Nanobody mutations against Cmr5

The target is the CRISPR type III-B/RAMP module-associated protein Cmr5 from Desulfitobacterium dehalogenans.

Target sequence: MSVKSFYLERAKYAYDEIVEFKKKHSNNQSKSQSKLKSYSKSIPSYIKMNGLLATVAFLNNKRNGNDSVDKEAYKGLYDITVKWLKQAGFLKIENNDLLDSLVKSSPSKYKNVEREVLSLFTWIRRFAEGELEGED

Starting nanobody, numbered sequentially like the target: QVQLVESGGGLVQAGGSLRLSCAASGFTKRIYVEAWYRQAPGKEREWVAAIITGNGSTKYADSVKGRFTISRDNAKNTVYLQMNSLKPEDTAVYYCYVLSGGQYWGQGTQVTVSA

Here is the predicted structure of the unmutated complex.
Amino acid sequence: MSVKSFYLERAKYAYDEIVEFKKKHSNNQSKSQSKLKSYSKSIPSYIKMNGLLATVAFLNNKRNGNDSVDKEAYKGLYDITVKWLKQAGFLKIENNDLLDSLVKSSPSKYKNVEREVLSLFTWIRRFAEGELEGED
Amino acid sequence: QVQLVESGGGLVQAGGSLRLSCAASGFTKRIYVEAWYRQAPGKEREWVAAIITGNGSTKYADSVKGRFTISRDNAKNTVYLQMNSLKPEDTAVYYCYVLSGGQYWGQGTQVTVSA
């Protein structure tokens, strides 16, 4: 049985989500676009240095923070990640609680999810750079 | 108006070679990915090869690594798929694909590899 490639499916998903974020935060809300662009570059390094679990805890905290511009950017990245992991069948996620799902995961599943999130962010960075407005 | 036109398909004996071309026109937005897919009778369309715009990185499905090469000619805005050491299993309709402000597909070109 040949293995279906997530490579271009991942790309299409990331592209559609970035374009949707751009539409939602256009005009006077474009500062969130610049922040998402900047943060999408940081996340792969954060995962490599601190692990996926610490990174998700960070995102979860920031998406609930007080700065509306930063909050929307972090929420965007968090939501894009959760939605992909659900629809691609990597994790069962209840109540939008990615942290709980990761804590309950077997080591091998955790590693697969970590690799998948890194792969997803390769496309997110590329499309954010190409489509989103603002200096990062 | 965006158009993708494939050419170069045909009948070839096993072990032979073909070069597919995909001429692109009408794109006004950034092109991110150029790729080839194929669909054999009774099977789902499957990815074959891709070029990532910018760094020129190429990726291949395991079933074609070492035999197929994807390339592009920037001056002609044309993507190629060089197919060597063809096998009957490579028989399919081959589709050009572009990701640029949306997904775009060509009409397909038939490749038939006889034993």

All structures and outcomes here are computed predictions, not experimental measurements.

Trial 1. What do Tyr32→Asn and Gln103→Ala do to the binder's affinity? Result: They lower predicted affinity sharply, leaving no reliable pose. In the starting design, Tyr32 of CDR1 rests against the target's Tyr15, Phe127 and Glu131 and hydrogen-bonds to Glu131, while Gln103 of CDR3 touches the target's Lys12. Both replacements are smaller and may fall short of these partners, but their effects cannot be separated.

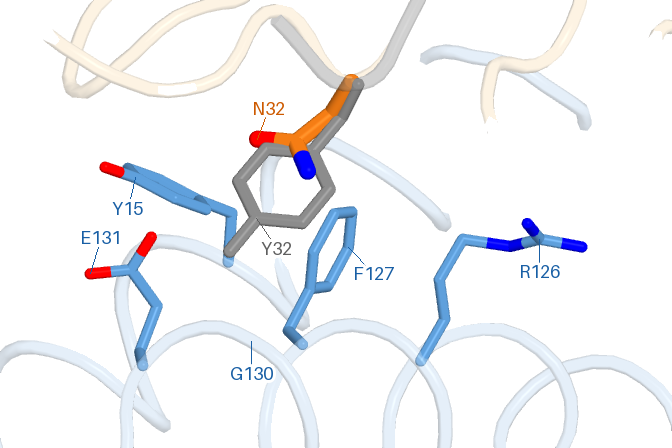
Tyr32→Asn overlaid on the earlier pose near target Tyr15, Phe127 and Glu131, with the old side chain gray, the new one orange and target residues blue. In every panel, a dashed line is a polar contact in that particular model; the description keeps to bonds found in a majority of the models.

Trial 2. How does predicted affinity change with Tyr32→Phe? Result: It falls steeply, and the binder cannot be placed with confidence. Phenylalanine keeps the aromatic ring and lacks only the hydroxyl, which suggests that the hydrogen bond to the target's Glu131 is important.

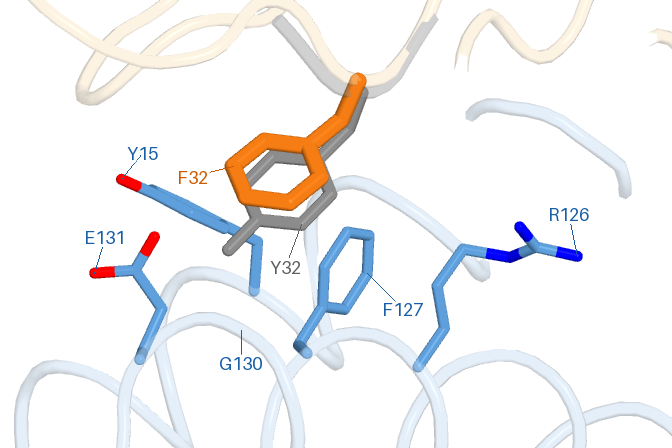
Tyr32→Phe overlaid on the earlier pose near target Tyr15, Phe127 and Glu131.

Trial 3. How does Ile52→Trp rate as a modification to binding? Result: Very harmful, by prediction. Ile52 in CDR2 nestles against the target's Tyr7, Trp123 and Arg126. With tryptophan no dependable pose emerges, perhaps because its double ring is too big for that space.

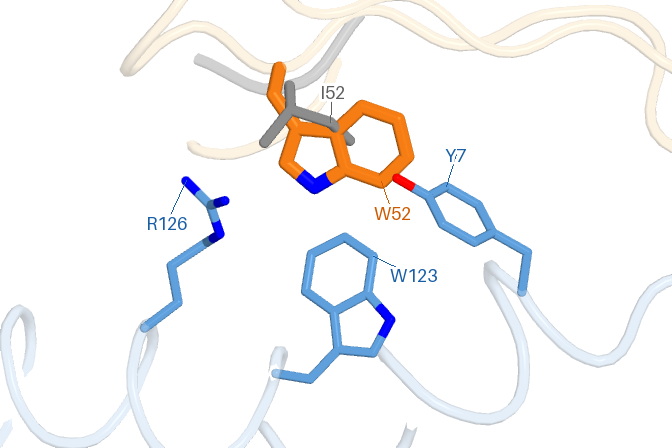
Ile52→Trp overlaid on the earlier pose near target Tyr7, Trp123 and Arg126.

Trial 4. What impact do Lys59→Asp and Gln103→His have on binding strength? Result: Predicted strength increases, and this variant becomes the working design. His103 keeps the contact with the target's Lys12 and adds a hydrogen bond to its Asp16. Asp59 in CDR2 touches the target's Tyr7, as lysine did. Elsewhere, binder Tyr97 meets target Lys12 and the backbone of binder Gly102 hydrogen-bonds to target Tyr15, while binder Ile52 loses target Arg126. Histidine's new bond is a plausible contributor, though neither mutation is tested alone.

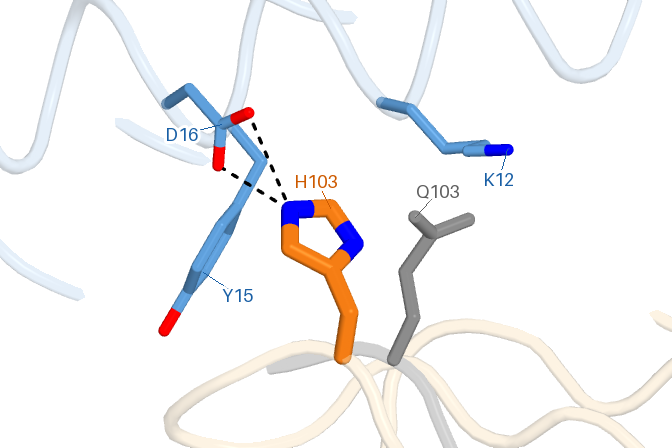
Gln103→His beside target Lys12, Tyr15 and Asp16.

Trial 5. How is binding affected by Asp59→Tyr and Tyr97→Phe? Result: Very negatively in the prediction, which yields no trustworthy pose. The first mutation swaps a small acid for a bulky ring beside the target's Tyr7. The second takes the hydroxyl from a CDR3 residue lying against the target's Lys12. Either could be responsible.

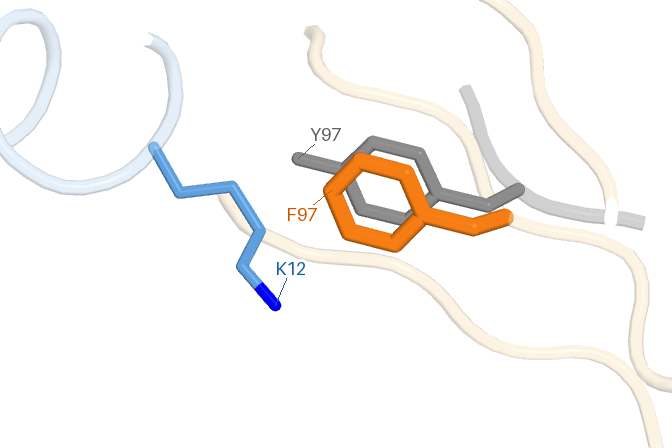
Tyr97→Phe beside target Lys12.

Trial 6. Would you expect Leu99→Glu to loosen the binder's hold? Result: Yes, the modelled hold loosens greatly and the pose becomes uncertain. Leu99 in CDR3 sits against the target's Tyr15 and Phe127. Those rings suit a hydrophobic partner, and a carboxylate would probably give up water there with little in return.

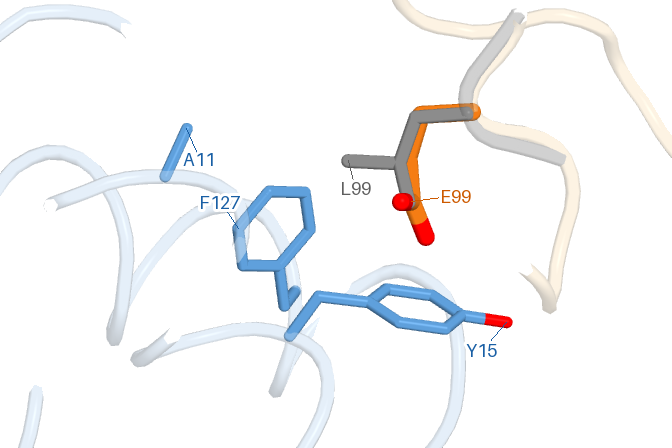
Leu99→Glu overlaid on the earlier pose near target Ala11, Tyr15 and Phe127.

Trial 7. What does Val33→Ile do to affinity? Result: It raises predicted affinity and is carried forward. This CDR1 position touches the target's Leu8 and Trp123 both before and after. Isoleucine keeps valine's branched shape and adds a carbon, so it likely fills this hydrophobic space more snugly.

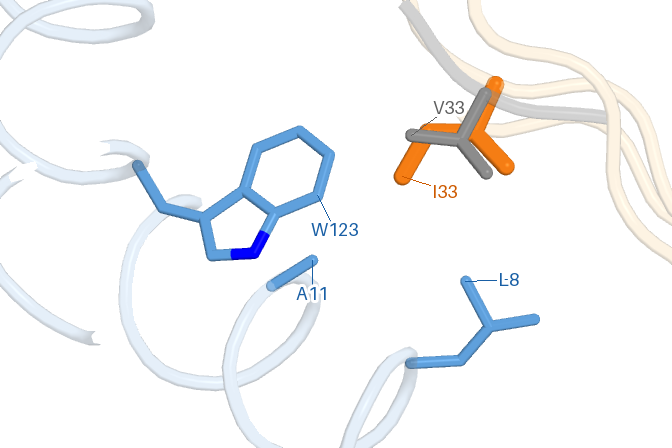
Val33→Ile beside target Leu8, Ala11 and Trp123.

Trial 8. What change in predicted affinity follows Tyr32→Arg and Leu99→Asp? Result: It drops heavily, with no convincing pose. Both original residues lean on the target's Tyr15 and Phe127, and both replacements bring charge to that aromatic patch. Arginine could in principle pair with the target's Glu131, but nothing here suggests that this makes up for the lost ring and leucine.

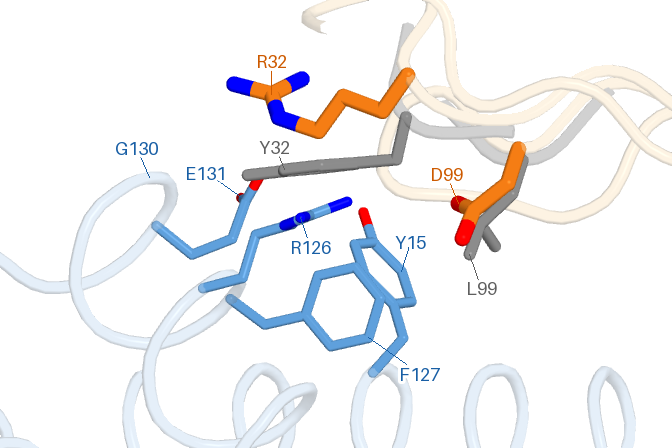
Tyr32→Arg and Leu99→Asp overlaid on the earlier pose near target Tyr15, Phe127 and Glu131.

Trial 9. How do Arg30→Pro and Ala50→Trp rate as modifications? Result: Beneficial, most likely, and both join the working design. In CDR2, Ala50 touches only the target's Leu8, whereas Trp50 lies against Tyr7 as well and hydrogen-bonds to Ser5. In CDR1, Arg30 merely grazes the target's Gly130, and Pro30 has no lasting contact.

Around them, binder Lys29 gains a salt bridge to target Glu131, though it also nears the like-charged target Lys22, and binder Glu44 reaches target Ser2. The binder's Trp47 and Asp59 let go of target Leu8 and Tyr7, respectively. Tryptophan may fill vacant space and proline may reshape its loop, but the credit cannot be divided.

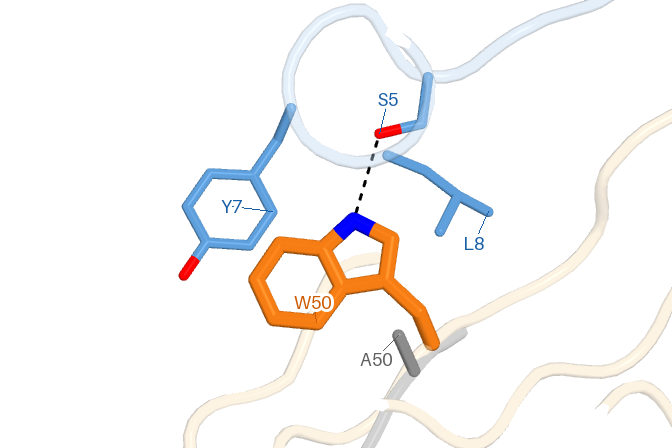
Ala50→Trp beside target Ser5, Tyr7 and Leu8.

Trial 10. What is the impact of Gly102→Pro on binding strength? Result: Computed strength decreases greatly, and no reliable pose remains. Gly102 in CDR3 hydrogen-bonds through its backbone to the target's Tyr15. Proline lacks an amide hydrogen and restricts backbone angles, either of which could disrupt that arrangement.

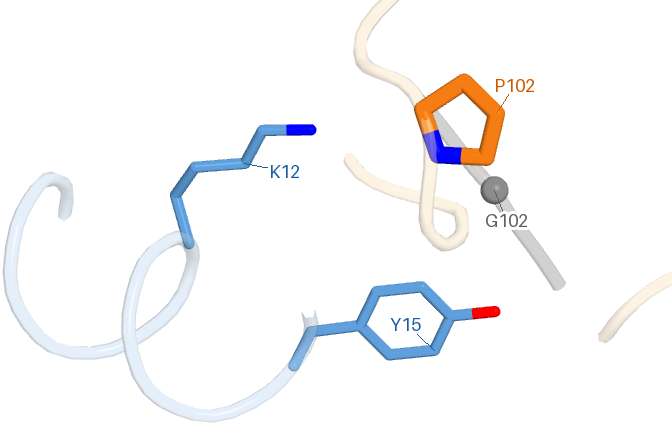
Gly102→Pro beside target Lys12 and Tyr15.

Trial 11. How is binding affected by Tyr32→Asp and Tyr97→Asn? Result: Predicted binding suffers badly, and the binder's placement is unclear. In the working design, Tyr32 lies against the target's Tyr15, Arg126 and Phe127 and bonds to Glu131, which aspartate might repel. Asn97 also offers less surface than tyrosine to the target's Lys12. Losing either ring could contribute.

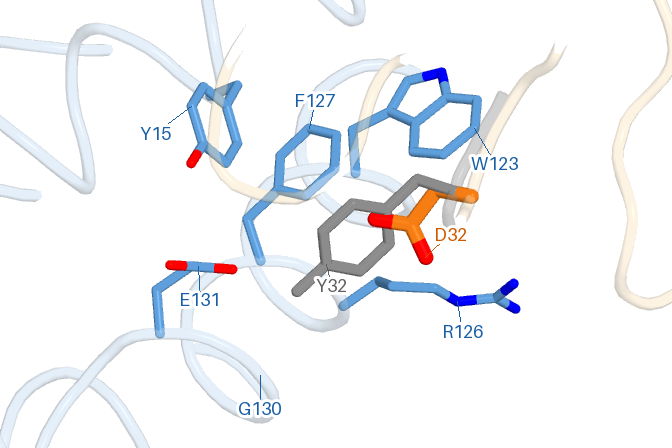
Tyr32→Asp overlaid on the earlier pose near target Tyr15, Arg126, Phe127 and Glu131.

Trial 12. Would you expect Ile52→Val to loosen the hold? Result: No, the predicted hold is about the same, and the working design keeps isoleucine. Valine preserves the contacts with the target's Tyr7 and Trp123, and the backbone of binder Thr53 gains a hydrogen bond to target Arg126. The site seems to tolerate a little trimming, in contrast to the bulk of tryptophan.

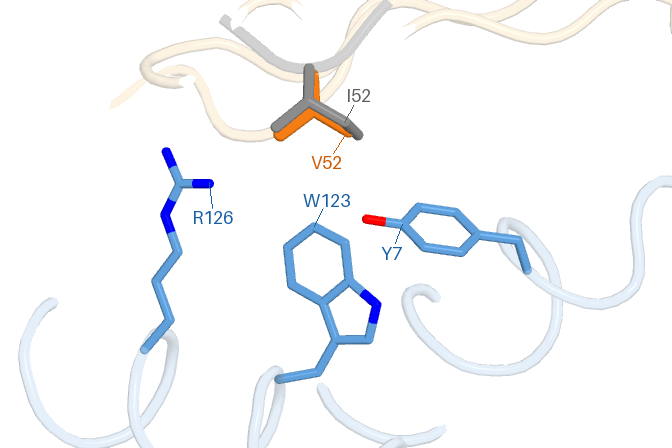
Ile52→Val beside target Tyr7, Trp123 and Arg126.

Trial 13. What do Ile33→Leu and His103→Asp do to affinity? Result: They lower predicted affinity severely, without a credible pose. Leucine branches differently from isoleucine and may fit the target's Leu8 and Trp123 less well. Aspartate replaces a hydrogen-bond partner of the target's Asp16 with a like charge, a possible repulsion despite the nearby Lys12. Neither effect is isolated.

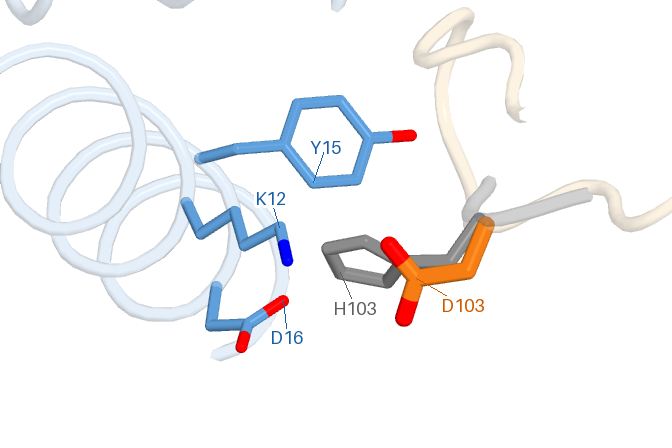
His103→Asp overlaid on the earlier pose near target Lys12, Tyr15 and Asp16.

Trial 14. How does predicted affinity change with Tyr32→Leu and Leu99→Ile? Result: It falls a long way, and the pose is unresolved. Both replacements are hydrophobic, but Leu32 cannot supply tyrosine's hydrogen bond to the target's Glu131. Given trial 2, that loss may be enough, so isoleucine's own fit against the target's Tyr15 and Phe127 stays unknown.

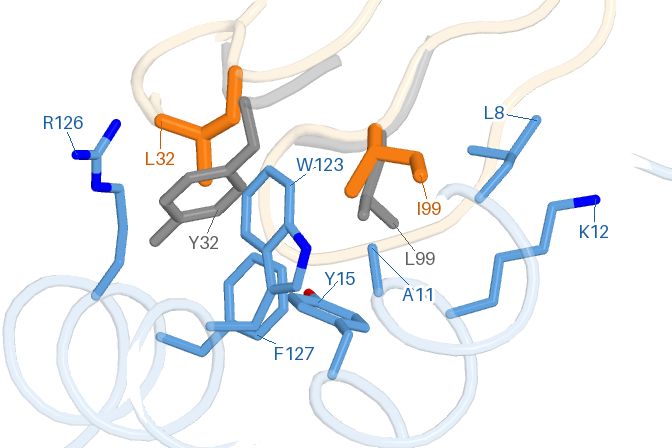
Tyr32→Leu and Leu99→Ile overlaid on the earlier pose near target Tyr15, Arg126 and Phe127.

Trial 15. How does Leu99→Ala rate as a modification? Result: Strongly harmful, according to the prediction, with no secure pose. Alanine adds no charge, but is probably too short to cover the target's Tyr15 and Phe127. Together with the glutamate result, this suggests that the position needs both size and hydrophobicity.

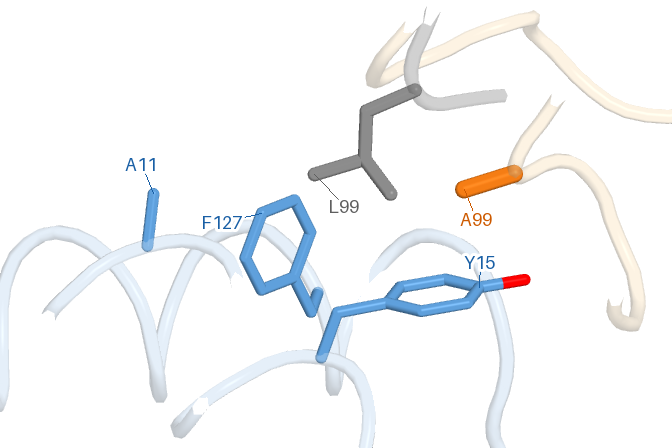
Leu99→Ala beside target Ala11, Tyr15 and Phe127.

Trial 16. What impact do Ile33→Val and Tyr97→Glu have on binding strength? Result: Modelled strength decreases sharply. Val33 still touches the target's Leu8 and Trp123, and Glu97 forms a salt bridge with the target's Lys12 where tyrosine lay against it. These contacts alone do not explain the drop. Valine reverses the favorable mutation of trial 7, and the charge pair may be a poor substitute for a ring.

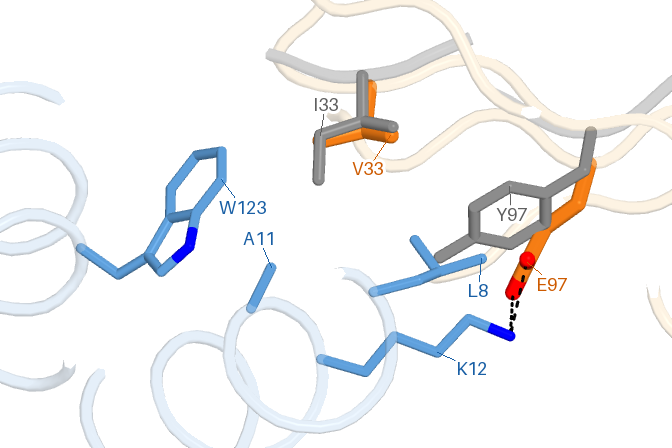
Ile33→Val and Tyr97→Glu beside target Leu8, Ala11, Lys12 and Trp123.

Trial 17. How is binding affected by Gly102→Ser and His103→Gln? Result: Very negatively, as predicted, and no firm pose is found. Serine may constrain the backbone that bonds to the target's Tyr15, while glutamine removes the histidine that bonds to its Asp16. Glutamine allows a pose in the starting design, which casts some suspicion on serine without isolating it.

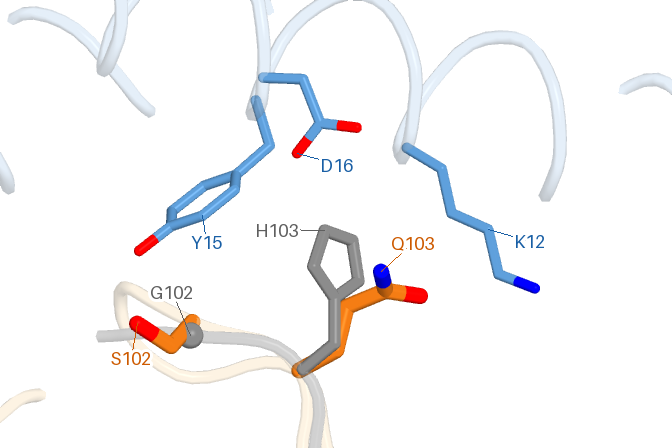
Gly102→Ser and His103→Gln overlaid on the earlier pose near target Lys12, Tyr15 and Asp16.

The best design overall comes from trial 9 and carries Arg30→Pro, Val33→Ile, Ala50→Trp, Lys59→Asp and Gln103→His. Its interface is modelled with confidence, and it is predicted to bind far better than the start.

Final sequence: QVQLVESGGGLVQAGGSLRLSCAASGFTKPIYIEAWYRQAPGKEREWVAWIITGNGSTDYADSVKGRFTISRDNAKNTVYLQMNSLKPEDTAVYYCYVLSGGHYWGQGTQVTVSA

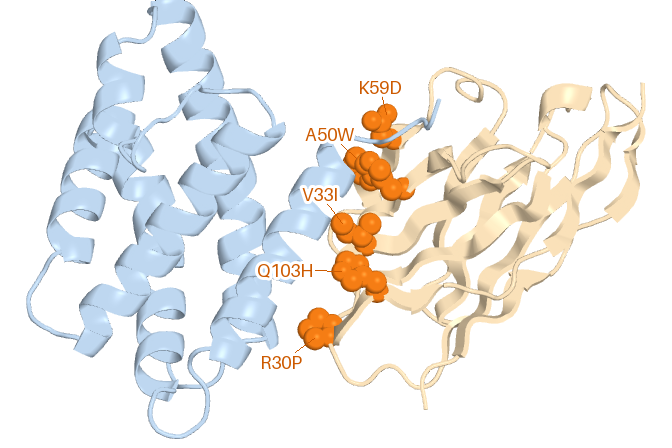
The final complex, with the target pale blue, the binder pale orange and side chains that differ from the start as orange spheres.

What does this target want from a binder? The predictions favor covering its Tyr15 and Phe127 with Tyr32 and Leu99, keeping the tyrosine's hydroxyl for target Glu131. Against the target's Tyr7, Leu8 and Trp123, they favor fitted hydrophobic side chains: isoleucine at binder position 33, isoleucine or valine at 52, and tryptophan at 50, the last tested only together with Pro30.

Near the target's Lys12, Tyr15 and Asp16, they favor a CDR3 with aromatic Tyr97, flexible Gly102 and hydrogen-bonding His103, though the evidence for 97 and 103 comes from paired mutations. Binder framework residues complete the modelled interface, with Tyr37 meeting target Leu8 and Lys12, and Glu44 through Trp47 lining the target's N-terminal loop.

The predictions argue against replacing Tyr32, even with phenylalanine, and against charging or shrinking Leu99, crowding position 52 or placing proline at 102. A new salt bridge is not, by itself, a sign of a better design.